Near the middle of this site lies a methionine whose long, greasy side chain is open to a partner, with an aspartate one helical turn further along. They belong to an anti-sigma factor antagonist from a cyanobacterium, and the chain shown may be one domain of the full protein.

Target sequence: MNPEVRVMQPSGRLDVTNVNQFRREVADIAAFSPKFLLIDLKDITFMDSSGLGALVAALKTVRSSGGDLALCSPTDQVQMLFDLTSMGTIFKVYANVKEFTARTGVNVKI

The binder is a 90-residue minibinder, and this is the design from which the trials begin.

Starting design: DDDDDEFIRTVRFVRRFGGNEITVTINVYRLADSDDDDDDDRLLRLRIHIRKISGGNEREYYYVIYAPARYAYEIIREIRDVPPLWRIFQ

Folding the sequences together gives this model.
């Protein structure tokens, strides 16, 4: 079997106003049982605790489908929240898509 | 050119939970050339120092974040209020 990587590229804010839409998109992707869901955070300019909770929920959803979740390209505000909350202990965070590909050996379709 | 950024204020939070202590110091600057935009869209520079102590161990983090003035308040508030990971993971 040759499972694929699916990529989400949310933009703007990830907060209480849009976490439900974000969670629905994750669930739709997880229904395909991808090997990885890669969430590219390069266009996220603001994240709050609701957004962090949505990322944790996404991790659980993808793992329940048999895959794994990776994050890349956090902005400084997002990386700061990750450091404040120790999110690096549960998420695989890469500098960019290129690093993800190099470290995991899987191809990214965009 | 913009070496004359205006210091506005320092904001400091101390957060304690269990045996952990987090101290955050934020120095806020108004960029010298931000006058070209509306006051609420003016860019601010946040220089952020985070010191985490857990079980006698210390880690420090430094960030520089540029944000429009209307968003800087939200960023500062979230630094103050974000729950620790074990509450989020529940």
């Amino acid at each position: 079997m040759n499972p694929e990587v699916r990529v989400m590229q949310p933009s703007g804010r990830l907060d209480v106003t849009n976490v439900n839409q974000f969670r629905r998109e994750v669930a739709d992707i997880a229904a395909f049982s991808p090997k990885f869901l890669l969430i590219d955070l390069k266009d996220i300019t603001f994240m709050d605790s609701s957004g962090l909770g949505a990322l944790v929920a996404a991790l659980k959803t993808v793992r329940s489908s048999g895959g794994d979740l990776a994050l890349c390209s956090p902005t400084d505000q997002v990386q700061m929240l990750f450091d404040l909350t120790s999110m690096g202990t549960i998420f695989k965070v890469y500098a960019n898509v290129k690093e993800f590909t190099a470290r995991t050996g899987v191809n990214v379709k965009i | 050119d913009d070496d004359d950024d205006e210091f506005i204020r320092t904001v400091r939070f101390v957060r304690r939970f269990g045996g952990n202590e987090i101290t955050v110091t934020i120095n806020v600057y108004r960029l010298a050339d931000s006058d070209d935009d509306d006051d609420d869209d003016r860019l601010l520079r946040l220089r952020i120092h985070i010191r985490k102590i857990s079980g006698g161990n210390e880690r420090e983090y430094y960030y520089v974040i540029y944000a429009p003035a209307r968003y800087a308040y939200e960023i500062i508030r979230e630094i103050r209020d974000v729950p620790p990971l074990w509450r989020i993971f529940q």

The methionine is M80 and the aspartate is D83. Around them the target offers a mostly greasy surface, with L84, M87 and I90 among its members, edged by charged residues: R13, D48 and K60. The binder covers this with a sheet and two helices. From strand 3, I48 and I50 reach M80 and L84, while K52 hydrogen-bonds near D83 and S86. Strand 4 adds Y61, Y63 and I65, and the helices supply the rest. Every structure here is modelled, and every binding effect is a prediction from scoring those modelled interfaces, not a measurement.

Trial 1 is E78T, in helix 1 of the binder. E78 lies against the target's D48 and L81 and hydrogen-bonds to the backbone of S49, but its negative charge is close to that of D48. When E78T is introduced into the baseline, predicted binding to the target improves by a wide margin. T78 still touches D48 and L81, though the hydrogen bond to S49 is gone. The likely reason is that removing a repulsion between two acids is worth more than that bond. E78T is carried forward as the new baseline.

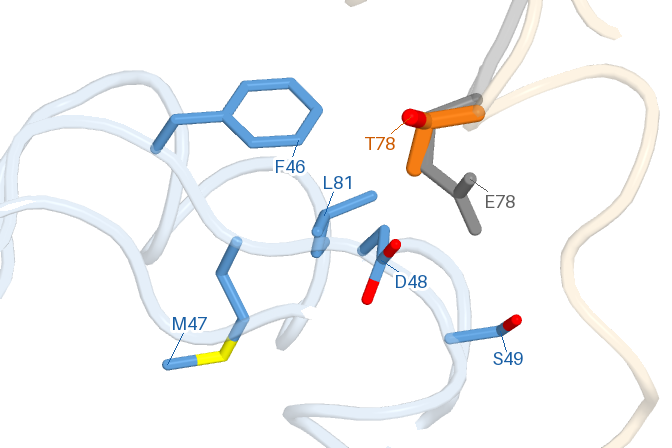
Close-up of E78T, with the old side chain in gray, the new one in orange and target residues including D48, S49 and L81 in blue. Dashes in these pictures mark polar contacts in a single prediction; some don't hold up in repeat predictions, and the text doesn't count them.

Trial 2 is I22Y, in strand 2. I22 only grazes the target's L84. I22Y is expected to weaken binding severely. Y22 makes fuller contact with L84 and gains a hydrogen bond to its backbone, yet K52 loses its bond to the backbone of D83 and Y63 loses its contact with Q79. A plausible reading is that the much larger side chain disturbs neighbors that were already well placed. The baseline stays as it was.

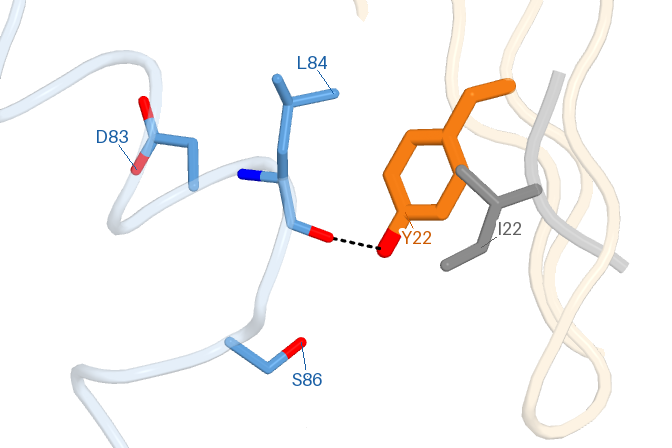
Close-up of I22Y beside the target's D83, L84 and S86.

Trial 3 is Y63F, in strand 4. Y63 rests on the target's Q79 and M80, and hydrogen-bonds to D83 and to the backbone of Q79. Next to the baseline, the Y63F variant is predicted to bind the target far worse. The modelling gives no trustworthy placement for this variant, so its new contacts cannot be described. The change removes only a hydroxyl, which suggests that the polar end of the tyrosine matters here. The baseline is kept.

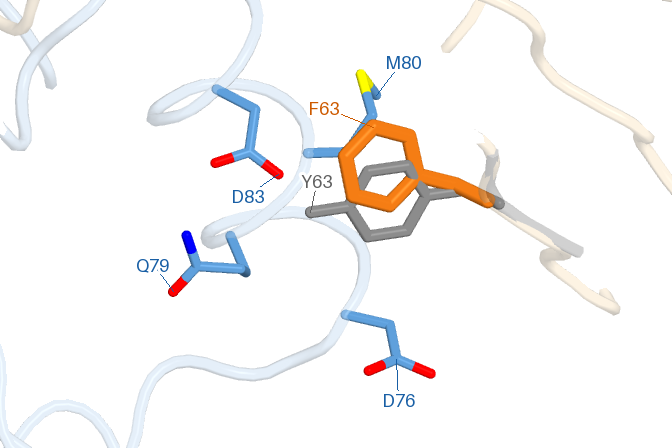
Close-up of Y63F, the variant laid onto the earlier design's pose, with the target's D76, Q79, M80 and D83.

Trial 4 is Y61K, also in strand 4, where Y61 lies against the target's D83. When Y61K is introduced into the baseline, predicted binding to the target weakens greatly. K61 does form a salt bridge with D83, as its charge would suggest, but K52 loses its hydrogen bond to S86. The new charge pair probably does not repay the loss of the tyrosine's broad aromatic surface. The substitution is dropped.

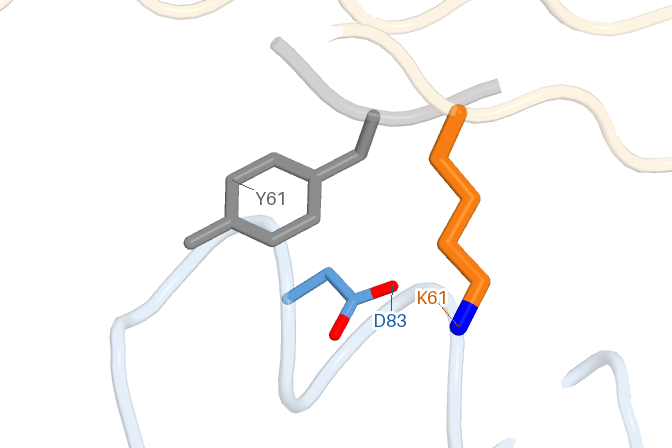
Close-up of Y61K beside the target's D83.

Trial 5 is T78S, which returns to the position changed in trial 1. T78 touches the target's D48 and L81. T78S is expected to weaken binding by a large amount. S78 keeps D48 and meets F46, but no longer reaches L81. Serine is threonine without its methyl group, so the lost greasy contact is the likely cost. T78 remains in the baseline.

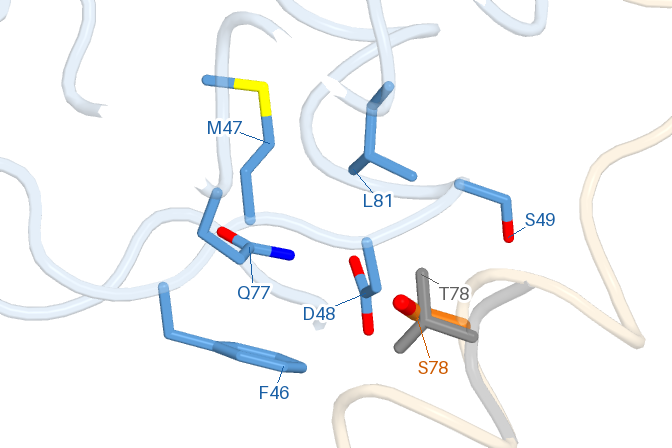
Close-up of T78S among target residues including F46, D48, S49 and L81.

Trial 6 is A69G, in helix 1, at a position with no lasting contact to the target. Next to the baseline, the A69G variant is predicted to bind the target about equally well. G69 makes no lasting contact either, which fits a residue set away from the interface. The baseline is unchanged.

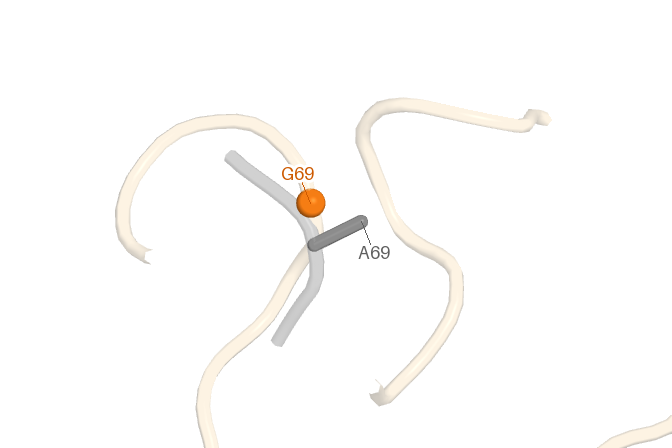
Close-up of A69G, with no target residue near enough to be drawn.

Trial 7 is V64I, in strand 4, where V64 comes only marginally close to the target's D76. When V64I is introduced into the baseline, predicted binding to the target is essentially unchanged. I64 has the same marginal contact. One more carbon group on an already greasy side chain seems to find nothing new to touch. The baseline stays.

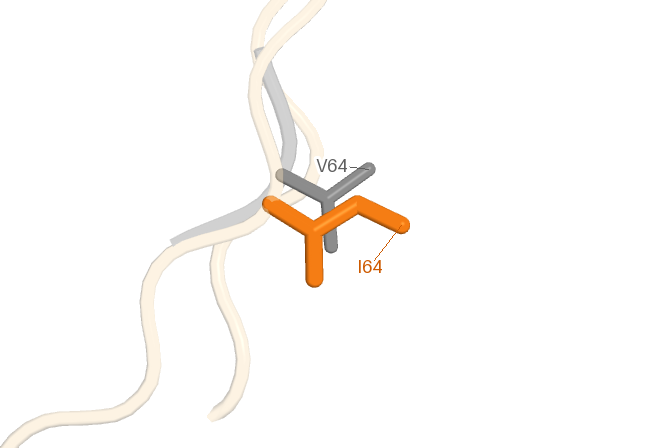
Close-up of V64I, with no target residue near enough to be drawn.

Trial 8 is V82L, in the loop between the binder's two helices. V82 sits against the target's L84 and T85. V82L is expected to weaken binding. L82 touches the same two residues, but contacts shift around it: I65 leaves Q77 and I88 leaves V56, while L85 picks up T85. The larger side chain may crowd a snug spot, though the contacts alone do not settle it. V82 is retained.

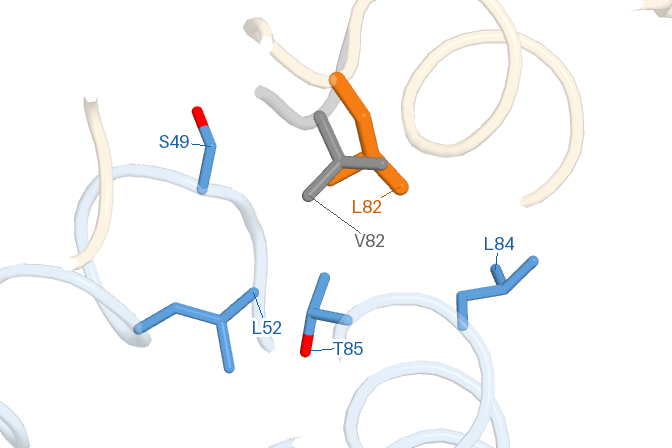
Close-up of V82L with the target's S49, L52, L84 and T85.

Trial 9 is P83V, one residue further along the same loop. P83 has only light contact with the target's S49 and T85. Next to the baseline, the P83V variant is predicted to bind the target worse. V83 skims L84 instead; V82 moves onto S49 and L52, while I75 loses Q77 and I88 loses L52. Proline restricts the backbone and valine does not, so a loosened loop is a reasonable explanation. P83 stays.

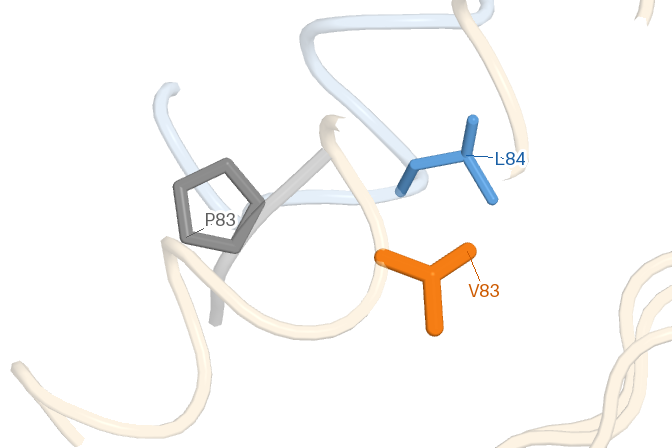
Close-up of P83V, the old binder laid onto the new pose, with the target's L84.

Trial 10 is F89M, in helix 2. F89 lies against the target's V56, K60 and I90. When F89M is introduced into the baseline, predicted binding to the target improves. M89 keeps I90 and its backbone hydrogen-bonds to K60, but its side chain no longer rests on V56 or K60. The contact list therefore does not explain the gain; it shows only that a greasy, non-aromatic side chain is accepted here. F89M joins E78T in the new baseline.

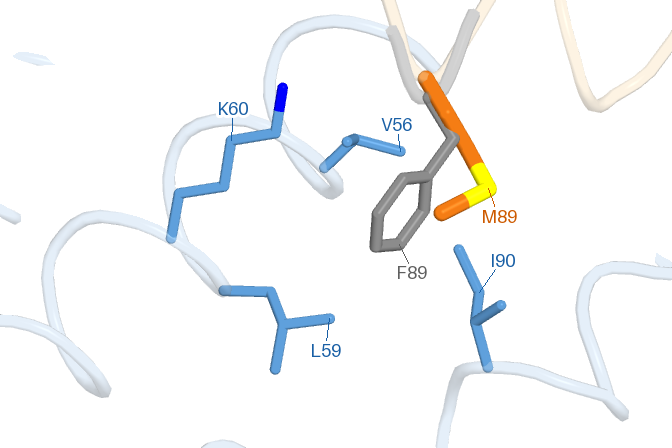
Close-up of F89M with the target's V56, L59, K60 and I90.

Trial 11 is P83V again, now in the presence of M89. In this baseline P83 rests on the target's S49. P83V is expected to weaken binding severely. V83 again does little more than graze L84. V82 gains S49 and M89 gains T85, but I88 gives up L52 and T85, and K52 loses a hydrogen bond to the backbone of L84. As before, losing proline's stiffness is the probable cause. The baseline keeps P83.

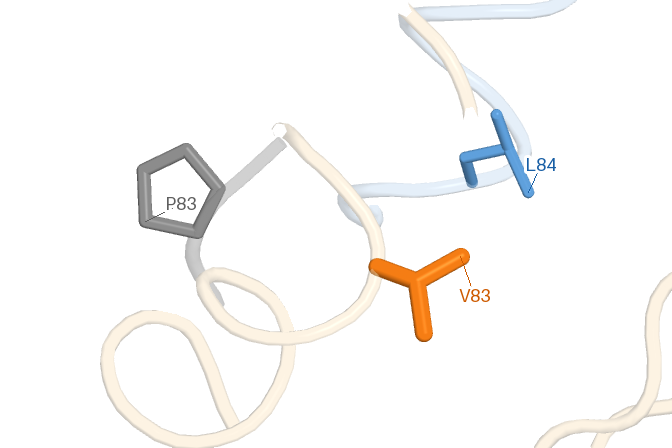
Close-up of P83V, the old binder laid onto the new pose, with the target's L84.

Trial 12 is R47K, in strand 3, where R47 has no lasting contact with the target. Next to the baseline, the R47K variant is predicted to bind the target about equally well. K47 makes no contact either, and the positive charge is preserved, so little should change. The baseline stands.

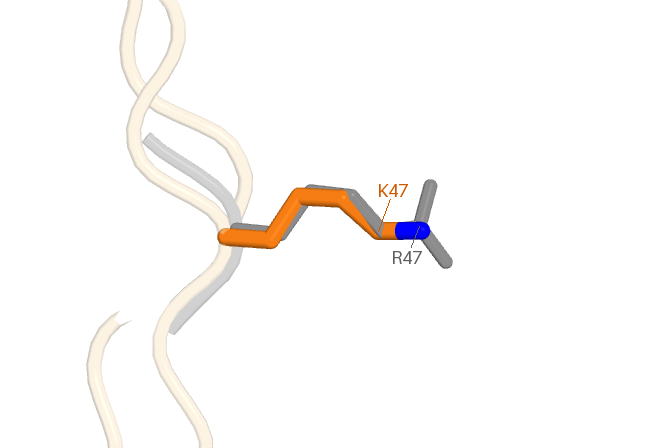
Close-up of R47K, with no target residue near enough to be drawn.

Trial 13 is Y61H, at the strand 4 position beside the target's D83. When Y61H is introduced into the baseline, predicted binding to the target is about the same. H61 still lies against D83 and adds a hydrogen bond to it, while K52 loses one to the backbone of L84. Histidine, like tyrosine, is both aromatic and polar, which probably makes it a fair stand-in. With no clear gain, Y61 is kept.

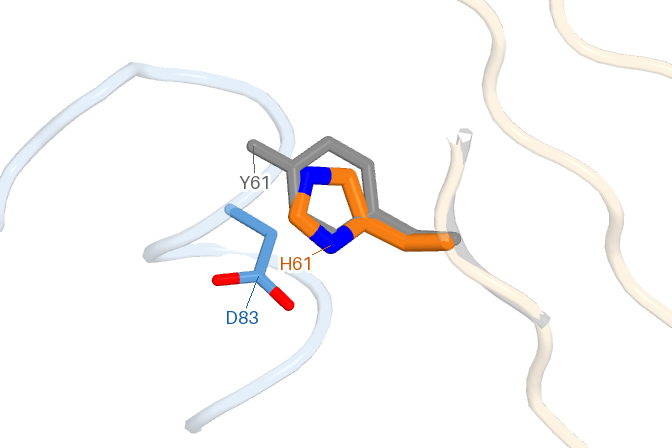
Close-up of Y61H beside the target's D83.

Trial 14 is Y63E, in strand 4. Y63 touches the target's Q79 and M80 and hydrogen-bonds to D83. Y63E is expected to weaken binding by a large amount. E63 holds on to M80 but loses Q79, and it sets a negative charge close to D83. Repulsion between the two acids, along with the loss of the ring, is the likely reason. Y63 stays in the baseline.

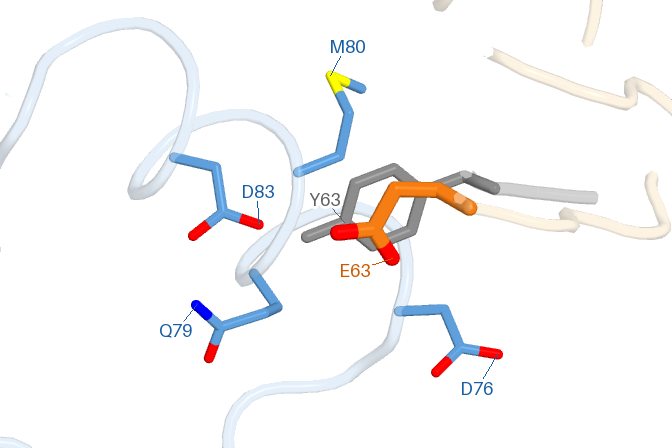
Close-up of Y63E with the target's D76, Q79, M80 and D83.

Trial 15 is Y63F once more, now with M89 in place. Y63 has the same contacts as in the previous trial: Q79, M80 and the hydrogen bond to D83. Next to the baseline, the Y63F variant is predicted to bind the target far worse. Again the model cannot place the variant reliably, so no new contacts can be read. The missing hydroxyl remains the simplest explanation. The baseline is unchanged.

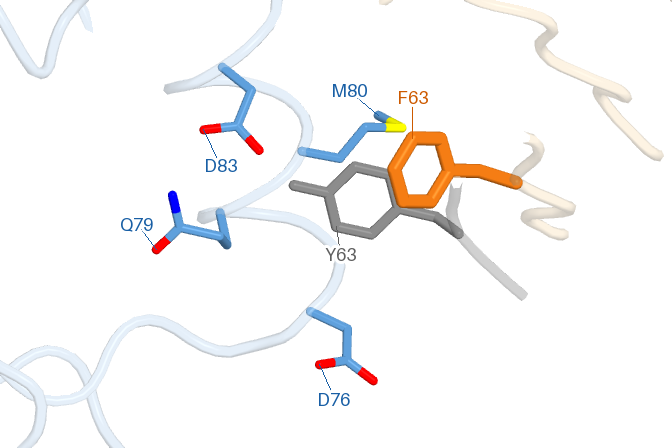
Close-up of Y63F with the target's D76, Q79, M80 and D83.

Trial 16 is Y66V, in strand 4, where Y66 has no lasting contact with the target. When Y66V is introduced into the baseline, predicted binding to the target is essentially unchanged. V66 makes no contact either, so even a large change in size appears to go unnoticed by the target. Y66 is kept.

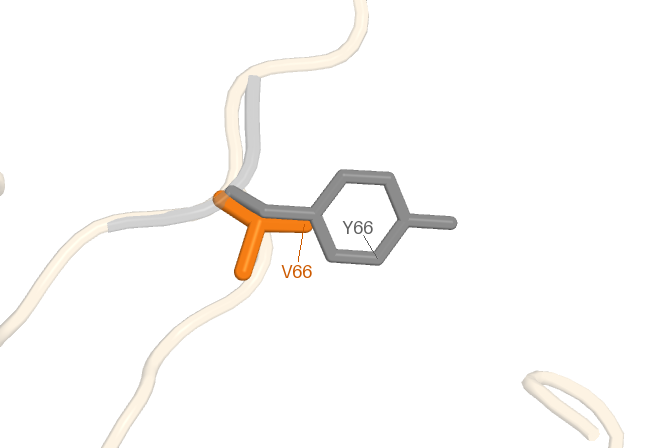
Close-up of Y66V, with no target residue near enough to be drawn.

Trial 17 is Y61L, with Y61 again lying against the target's D83. Y61L is expected to weaken binding. L61 still touches D83, and Y63 shifts onto D83 while leaving Q79. Leucine has neither an aromatic ring nor a polar group to offer an aspartate, which probably accounts for the loss. The baseline retains Y61.

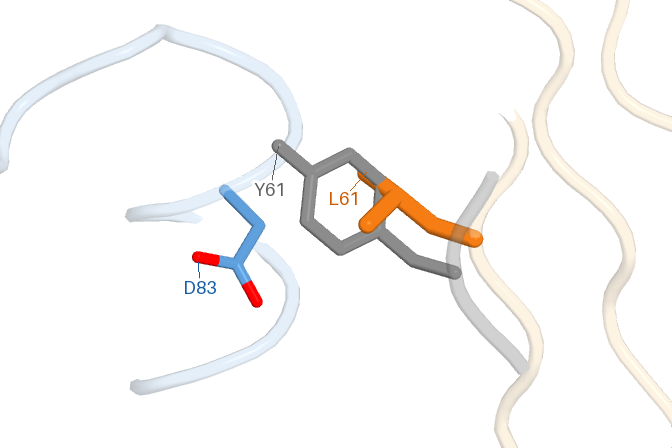
Close-up of Y61L beside the target's D83.

Trial 18 is E74Q, in helix 1. E74 forms a salt bridge with the target's R13 and lies against F46. Next to the baseline, the E74Q variant is predicted to bind the target about equally well. Q74 keeps F46 and exchanges the salt bridge for a hydrogen bond to R13. That polar link seems to serve about as well as the charged one. E74 stays.

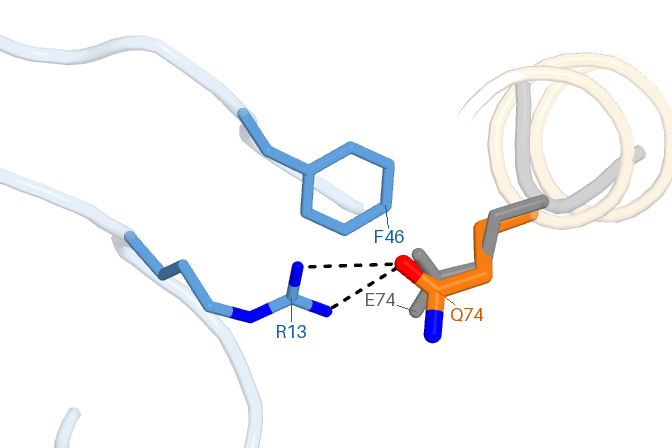
Close-up of E74Q with the target's R13 and F46.

Trial 19 is Y71W, in helix 1, where Y71 has no lasting contact with the target. When Y71W is introduced into the baseline, predicted binding to the target weakens. W71 gains a contact with T45, while K52 loses its hydrogen bond to the backbone of L84. The contacts do not clearly explain the result; an added contact is simply no guarantee of a better prediction. Y71 is kept.

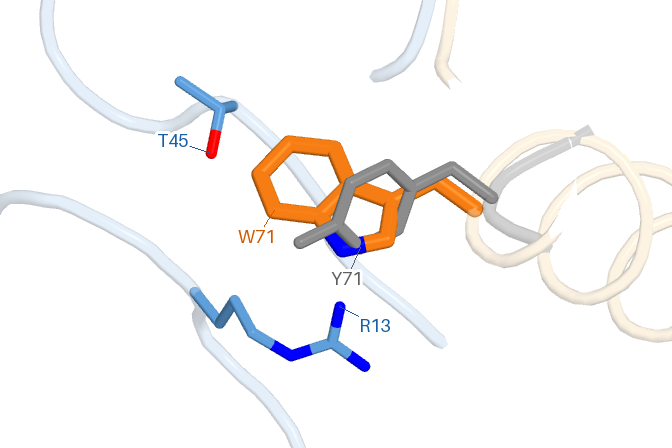
Close-up of Y71W with the target's R13 and T45.

The best design overall is the one from trial 10, which carries E78T/F89M and is predicted to bind far better than the starting design.

Final design: DDDDDEFIRTVRFVRRFGGNEITVTINVYRLADSDDDDDDDRLLRLRIHIRKISGGNEREYYYVIYAPARYAYEIIRTIRDVPPLWRIMQ

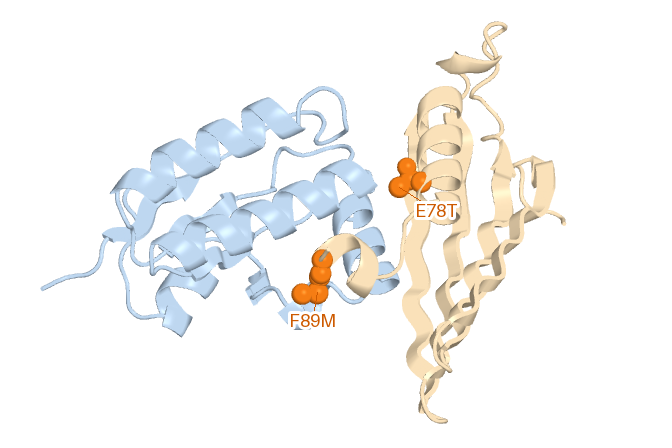
The whole final complex, with the target in pale blue, the binder in pale orange and the side chains that differ from the start as orange spheres.

What this target wants, as far as the predictions go, is a greasy core with well-chosen polar contacts around it. In the final model, I48, I50, I65 and I79 cover M80, L84 and Q77, while L85, I88 and M89 cover L52, M87 and I90. None of these but position 89 was varied, so their importance is inferred from their contacts. At 89 the predictions favor methionine over phenylalanine, for reasons the contacts leave open.

Beside D83, the predictions favor tyrosine at 63, where losing the hydroxyl or bringing in an acid is costly. At 61 they favor an aromatic side chain with a polar group: tyrosine and histidine come out level, leucine is worse and lysine much worse, even with its salt bridge. K52 hydrogen-bonds nearby, but was never tested itself.

Facing D48 and L81, position 78 wants a small side chain that has no negative charge but keeps a methyl group; threonine is favored over both glutamate and serine. At 74, a partner for R13 is enough, charged or not. In the loop, valine at 82 and proline at 83 are favored over the alternatives tried.

The things to avoid are acids near D48 or D83, extra bulk at 22 and 82, and the loss of proline at 83. Positions 47, 64, 66 and 69 tolerated the single change tried at each, so they offer little leverage on binding. Position 71 calls for more caution, since tryptophan there was predicted to do harm despite touching the target.